The target is ammonia monooxygenase, possibly just one domain of it.

Target sequence: MPKVNFCNNNKSLLFDCPGCKYPHKVNVEAFEDQPVWQYNGNADSPTISPSIRVKWDEGDDHRQCCCHSFVTDGKIQFLNDCTHALAGQTVELPDWSCL

The starting binder, a helical minibinder of 71 residues: DRLLEMIEKVRPYLSPEQRDILIKMYNMMSGKERENMYRPLKTFYEEGDRDFLEIMLERYRKVLEAYENAQ

Here is the predicted structure of the unmutated complex.
Amino acid sequence: MPKVNFCNNNKSLLFDCPGCKYPHKVNVEAFEDQPVWQYNGNADSPTISPSIRVKWDEGDDHRQCCCHSFVTDGKIQFLNDCTHALAGQTVELPDWSCL
Amino acid sequence: DRLLEMIEKVRPYLSPEQRDILIKMYNMMSGKERENMYRPLKTFYEEGDRDFLEIMLERYRKVLEAYENAQ
Repeated sequence: MPKVNFCNNNKSLLFDCPGCKYPHKVNVEAFEDQPVWQYNGNADSPTISPSIRVKWDEGDDHRQCCCHSFVTDGKIQFLNDCTHALAGQTVELPDWSCL
Repeated sequence: DRLLEMIEKVRPYLSPEQRDILIKMYNMMSGKERENMYRPLKTFYEEGDRDFLEIMLERYRKVLEAYENAQ
């Protein structure tokens, strides 16, 4: 029932974002000049801090997208500036699986 | 098309089966799905994160198997 998986030679975590329908990656060890998050070491009930903000553009018109969240004890709380349908909601992180 | 360009840059690091997976998925995917395909390739090419790429390739392999079994 783990909700996270490691990548990048164990320097990064992946989790499936139910708002974005895509994995988010956060560094939990130093890697280049990128930000580093704290992880509580509990794959079944992860806490990752501080907040996670992912920005990207979509489509030919470069529509600006944002996913901004707190991950606490296996739940993901989406802030209101998210551009997806779960903005402002808190839901359980899905179990990590390879489909 | 930046996805096709990235596939060509990553091609030397992939097995023939993995290359075939990417091309088949490219032909099946549309807009947003192609962006989700582009990001792991770019991360691998620029940062060397093969683990994330392999995870996404395995997900694609399973999608293709399901599609082909439904034919």

The site spans strands and loops of the target. It offers nonpolar surface at C7, L14, Y22, P23, W56 and W96, along with acidic D16, D57 and E58 and basic K25. The starting binder meets it mainly through helices 3 and 4. All structures and binding effects here are model predictions, so experiments might show otherwise. Each design is made from, and compared with, the best so far, called the incumbent.

R59W changes a helix 4 arginine that forms a salt bridge with target D16, lies against W96 and C98, and hydrogen bonds to the S97 backbone. Modeling suggests that the binder loses much of its affinity. No reliable bound structure emerges, plausibly because tryptophan cannot pair with the acid and needs room for a rigid ring.

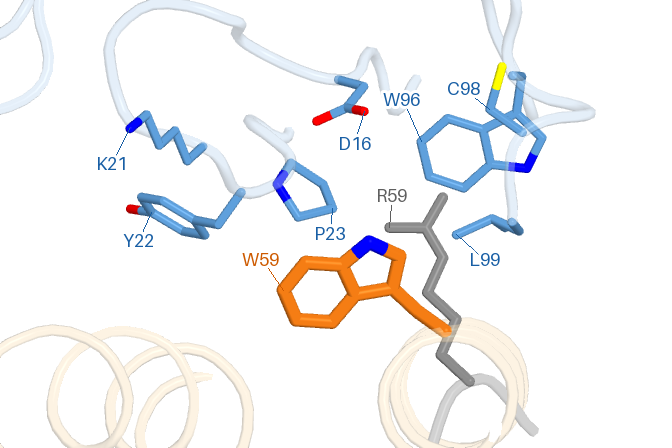
R59W near target D16, W96 and C98, with the old side chain gray, the new one orange and target residues blue. The close-ups each come from a single predicted structure, whose polar contacts are dashed; the discussion ignores those that don't recur across predictions.

E35D shortens a helix 3 glutamate that has no lasting contact with the target. All told, the variant is predicted to bind more strongly, and it becomes the incumbent. Binder D35 rests against target E58 and hydrogen bonds to the G59 backbone, while binder K32 adds packing against E58. The shorter side chain probably puts its carboxylate where the target loop can donate a hydrogen bond.

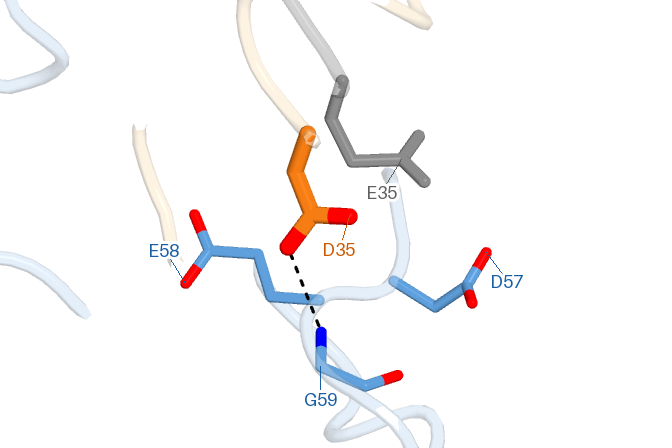
E35D beside target D57, E58 and G59.

Y38F removes the hydroxyl from a helix 3 tyrosine that does not consistently touch the target. Predicted affinity goes down sharply. The binder can no longer be placed with confidence, and interface contacts do not explain why. The hydroxyl may support the binder's own fold.

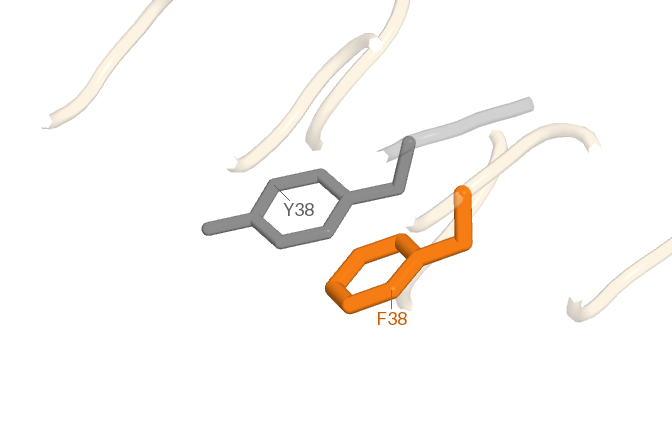
Y38F, with no target residue close enough to draw.

D51Y+I55M alters helix 4, where D51 touches target C7 and hydrogen bonds to the backbone of N8 and N9, and binder I55 leans on target W96. The modelled hold on the target is far looser, with no dependable binding geometry. A bulky ring may disrupt the aspartate's fit against the loop, though the methionine could contribute.

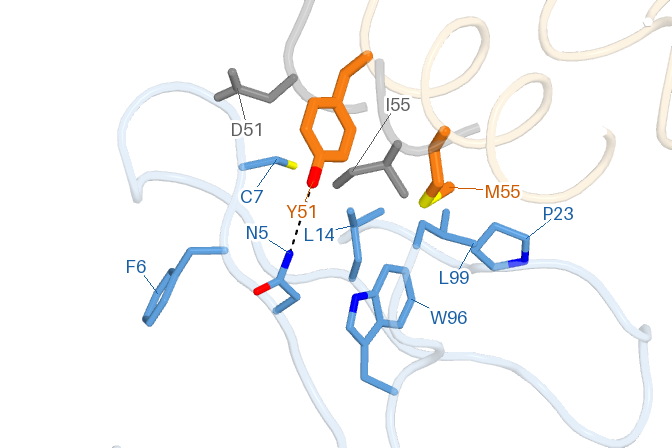
D51Y+I55M with target C7, L14 and W96.

D51R+E58D reverses the charge of that same loop-binding aspartate and shortens the binder's own E58, which has no steady target partner. Modeling suggests a large loss of affinity, and the complex is left uncertain. Arginine's side chain cannot accept hydrogen bonds from backbone as aspartate can, a likely cause, although neither change is tested alone.

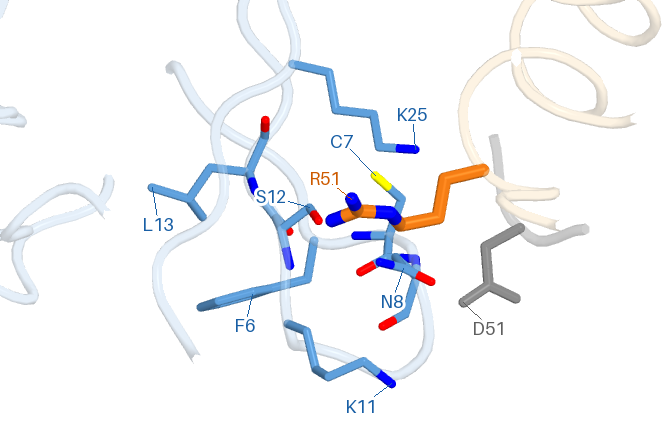
D51R laid onto the earlier design's pose, near target C7, N8 and K25.

E5A+K24R changes residues in binder helices 1 and 2 that make no regular contact with the target. All told, the variant is expected to bind about as before, and the incumbent stays. Neither new side chain engages the target, which probably explains the tolerance.

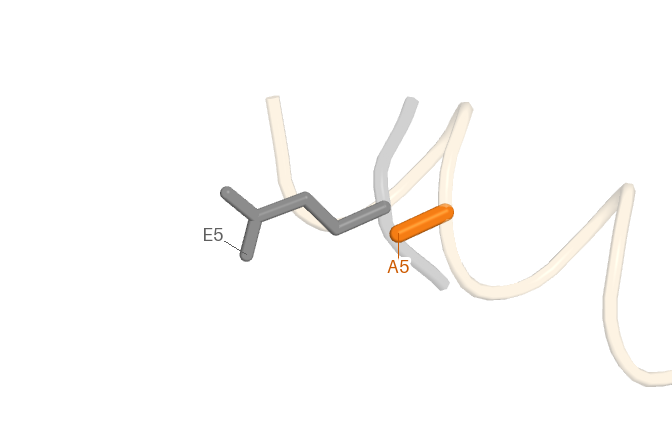
E5A, with no target residue within drawing distance.

F52Y+R59K makes two conservative changes in helix 4. Binder F52 sits against target C7, L14 and P23, while binder R59 engages target D16, W96 and the S97 backbone. Predicted affinity goes down. The tyrosine trades target P23 for K25, and the lysine keeps the D16 salt bridge, hydrogen bonds to S97 and touches P23, W96 and C98. Binder I55 also reaches target L14. These contacts offer no clear explanation, though burying a hydroxyl or losing arginine's broad charged group could be costly.

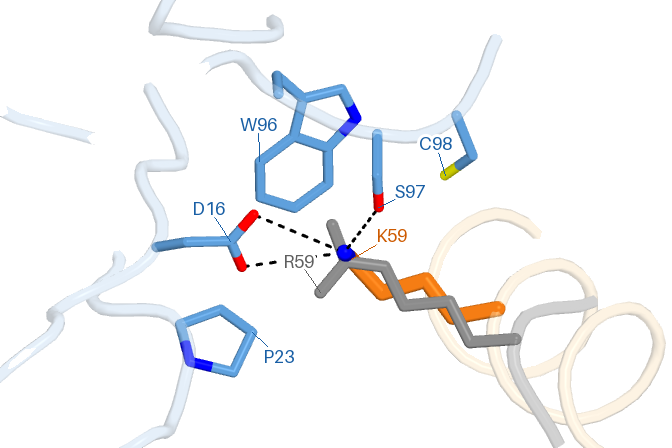
R59K among target D16, P23, W96, S97 and C98.

D35R+D51L replaces two binder aspartates, the first bound at target E58 and G59, the second at target C7, N8 and N9. The computed hold is much looser, and no convincing bound arrangement is found. Losing hydrogen bond acceptors at two target loops may be responsible, but their shares cannot be separated.

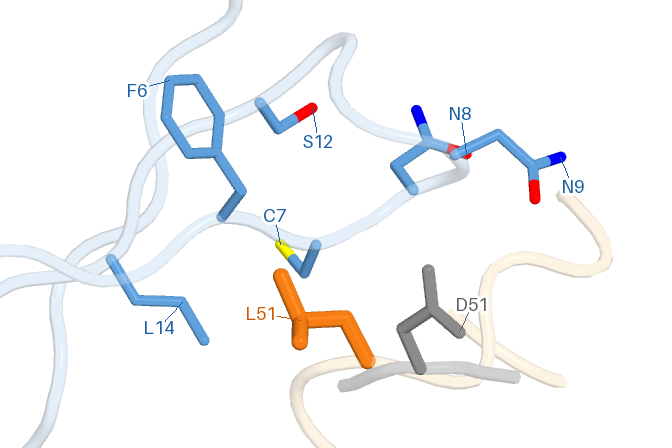
D51L superimposed on the earlier design's pose, beside target C7, N8 and N9.

R2K+F52L changes a helix 1 arginine that binds both the side chain and backbone of target D57, plus the phenylalanine on target C7, L14 and P23. Modeling suggests that the binder loses a great deal of affinity. Its position on the target becomes unclear. Lysine's more limited hydrogen bonding might matter, as might leucine's different shape.

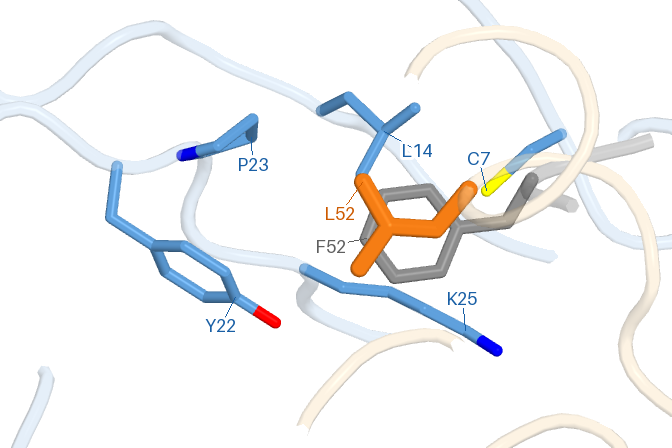
F52L laid onto the earlier design's pose, with target C7, L14, Y22 and P23.

K24R now comes alone, at a helix 2 lysine without a stable target contact. All told, the variant is predicted to bind much the same, and it is not kept. The arginine preserves the charge and likewise finds no partner on the target.

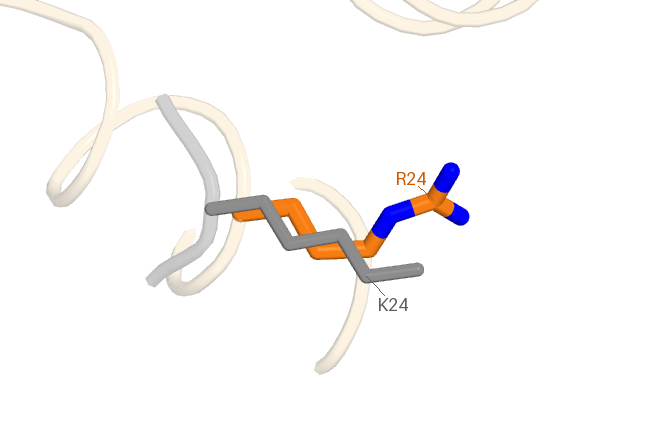
K24R, with no target residue near enough to show.

P40L+T43H alters helix 3, where the proline rests on target Y22 and the threonine only grazes target K25. Predicted affinity goes up, and both changes join E35D in the incumbent. The backbone of binder L40 hydrogen bonds to target Y22, while the histidine still just brushes K25. Binder R2 exchanges its bond to the target D57 backbone for bonds to H62 and the G59 backbone, and binder K32 gains one to the target C20 backbone. Binder E47 lets go of target K25 and F31. Replacing proline frees a backbone NH and may relax the helix, but the histidine's part remains unknown.

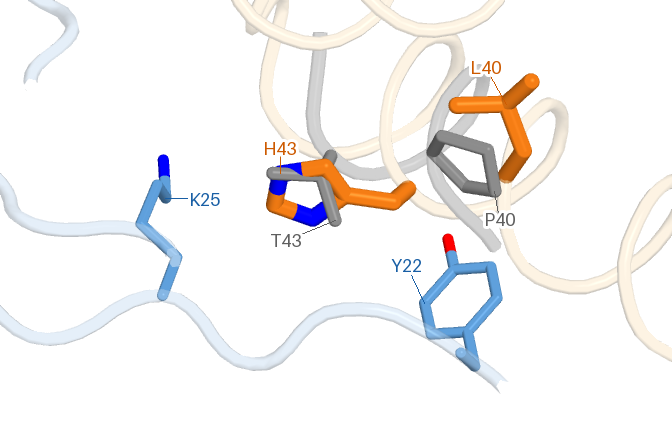
P40L+T43H next to target Y22 and K25.

R2K+D35L changes the arginine now engaging target D57, G59 and H62, and the aspartate that hydrogen bonds to target G59 beside the like-charged E58. The predicted hold is far looser. The lysine has only a salt bridge to target D60, the leucine touches E58 without the G59 bond, and binder K32 loses target C20. The lost polar network seems to outweigh any relief of charge repulsion.

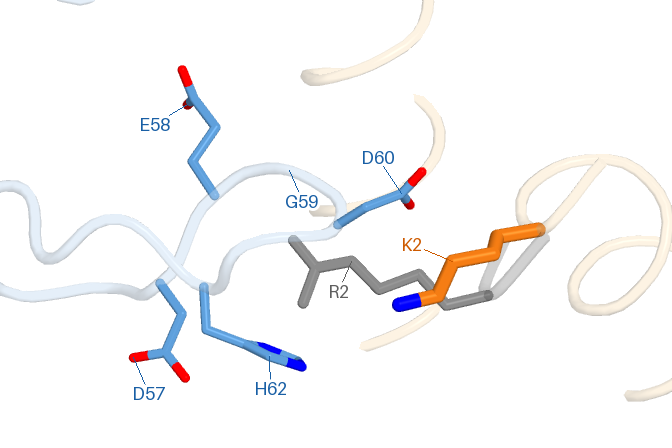
R2K with target D57, G59, D60 and H62.

N36H replaces a helix 3 asparagine that hydrogen bonds to the target K21 backbone and lies against Y22. Modeling suggests that the binder loses affinity. The histidine touches target K21 and Y22 but bonds to the C20 backbone, which binder K32 releases. The ring may displace that lysine while giving up the asparagine's own bond.

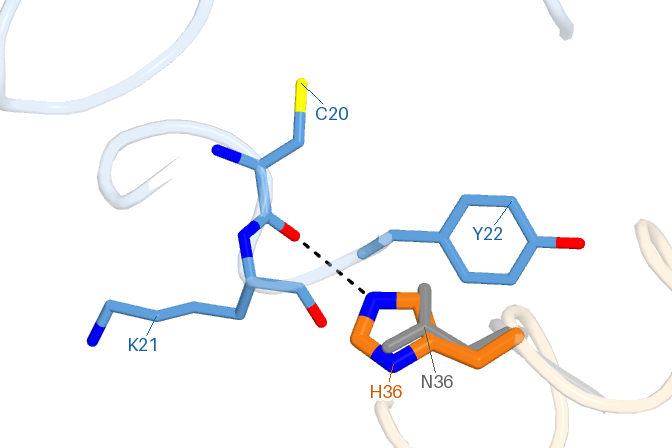
N36H beside target C20, K21 and Y22.

R2N+N36I changes the arginine at target D57, G59 and H62 together with the asparagine at target K21 and Y22. All told, the variant is computed to bind more weakly. Binder N2 keeps target G59 and adds D60 but loses D57 and H62, and the isoleucine packs without a hydrogen bond. Binder K32, D35 and L40 also lose hydrogen bonds. A new salt bridge from binder K42 to target D57 and some extra packing apparently fail to compensate.

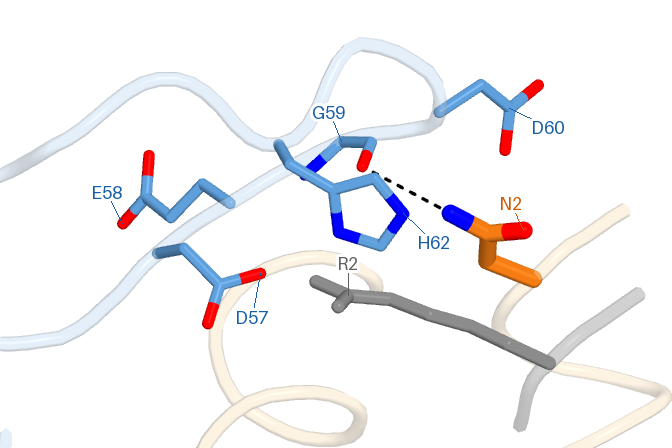
R2N near target D57, G59, D60 and H62.

R39A+D51E trims a helix 3 arginine lying against target Y22 and W56, and lengthens the aspartate at target C7 and N8. Predicted affinity goes down steeply, with no trustworthy complex to inspect. Alanine probably leaves the aromatic rings uncovered, and glutamate may overshoot the loop backbone. Either could account for the loss.

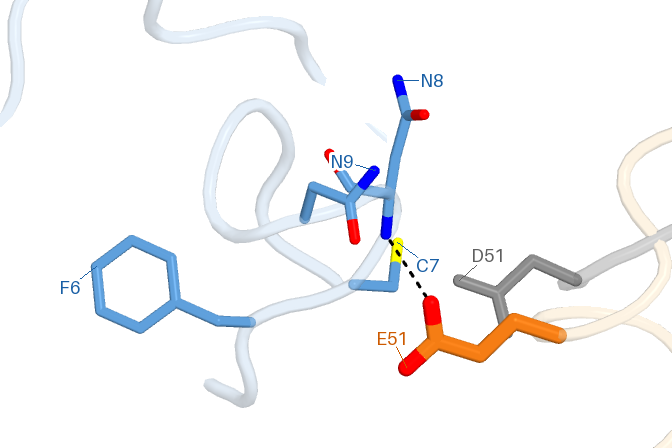
D51E with target F6, C7, N8 and N9.

E5K+E8L replaces two helix 1 glutamates, neither in sustained contact with the target. The modelled hold is neither appreciably tighter nor looser, so the incumbent stays. The new residues also remain off the interface, suggesting that charge matters little here.

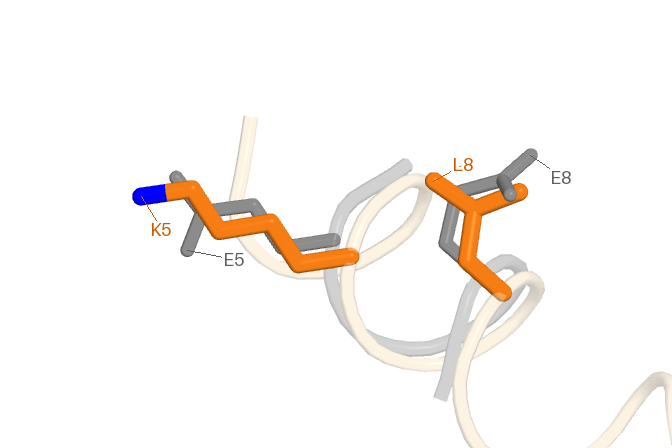
E5K+E8L, with no target residue close enough to appear.

F52V shrinks the helix 4 phenylalanine, which now contacts target L14, Y22 and P23. Modeling suggests that the binder roughly retains its affinity, and the change is not carried forward. The valine touches target Y22 and K25. Binder D51 trades target N8 for a salt bridge with K25, binder K42 pairs with target D57, and binder L40 settles against target Y22, while binder K32 loses target C20. These shifts may balance out, so the ring itself appears dispensable in this incumbent.

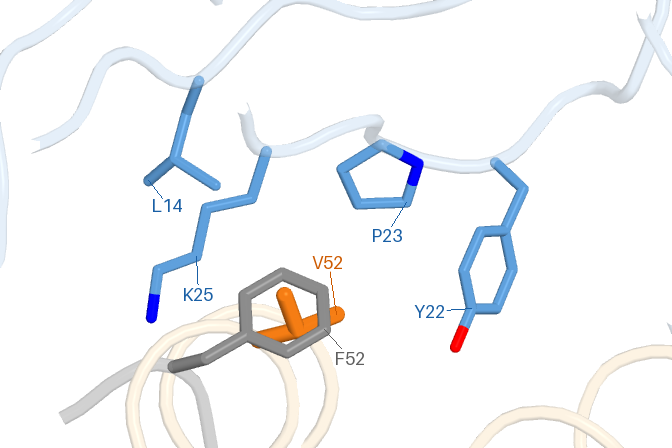
F52V among target L14, Y22, P23 and K25.

The best design carries E35D+P40L+T43H. It is predicted to bind far more strongly than the starting binder, with a confidently modelled interface.

Final sequence: DRLLEMIEKVRPYLSPEQRDILIKMYNMMSGKERDNMYRLLKHFYEEGDRDFLEIMLERYRKVLEAYENAQ

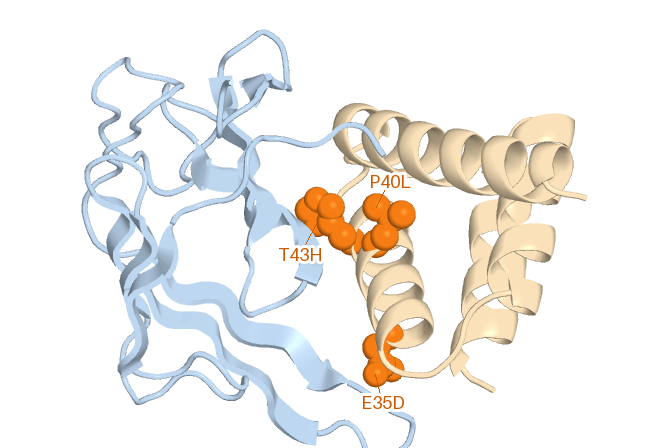
The final complex, with the target pale blue, the binder pale orange and side chains that differ from the start as orange spheres.

The predictions favor a binder that hydrogen bonds to the target's backbone while covering its aromatic side chains. On helix 3, that means a short aspartate at 35 for target G59, a compact amide at 36 for target K21, and lysine at 32 for target C20 and E58. Binder R39 covers target Y22 and W56, and leucine at 40 is favored together with histidine at 43.

On helix 4, the favored residues are arginine at 59 for target D16, W96 and S97, aspartate at 51 for the loop around target N8, and phenylalanine or valine at 52. On helix 1, arginine at 2 serves target D57, G59 and H62. The evidence for binder positions 2, 39 and 51 comes only from paired changes. The predictions argue against tryptophan at 59, histidine at 36, and removing the hydroxyl of binder Y38, even though it has no steady target contact. Binder positions 5, 8 and 24 tolerate the changes tried.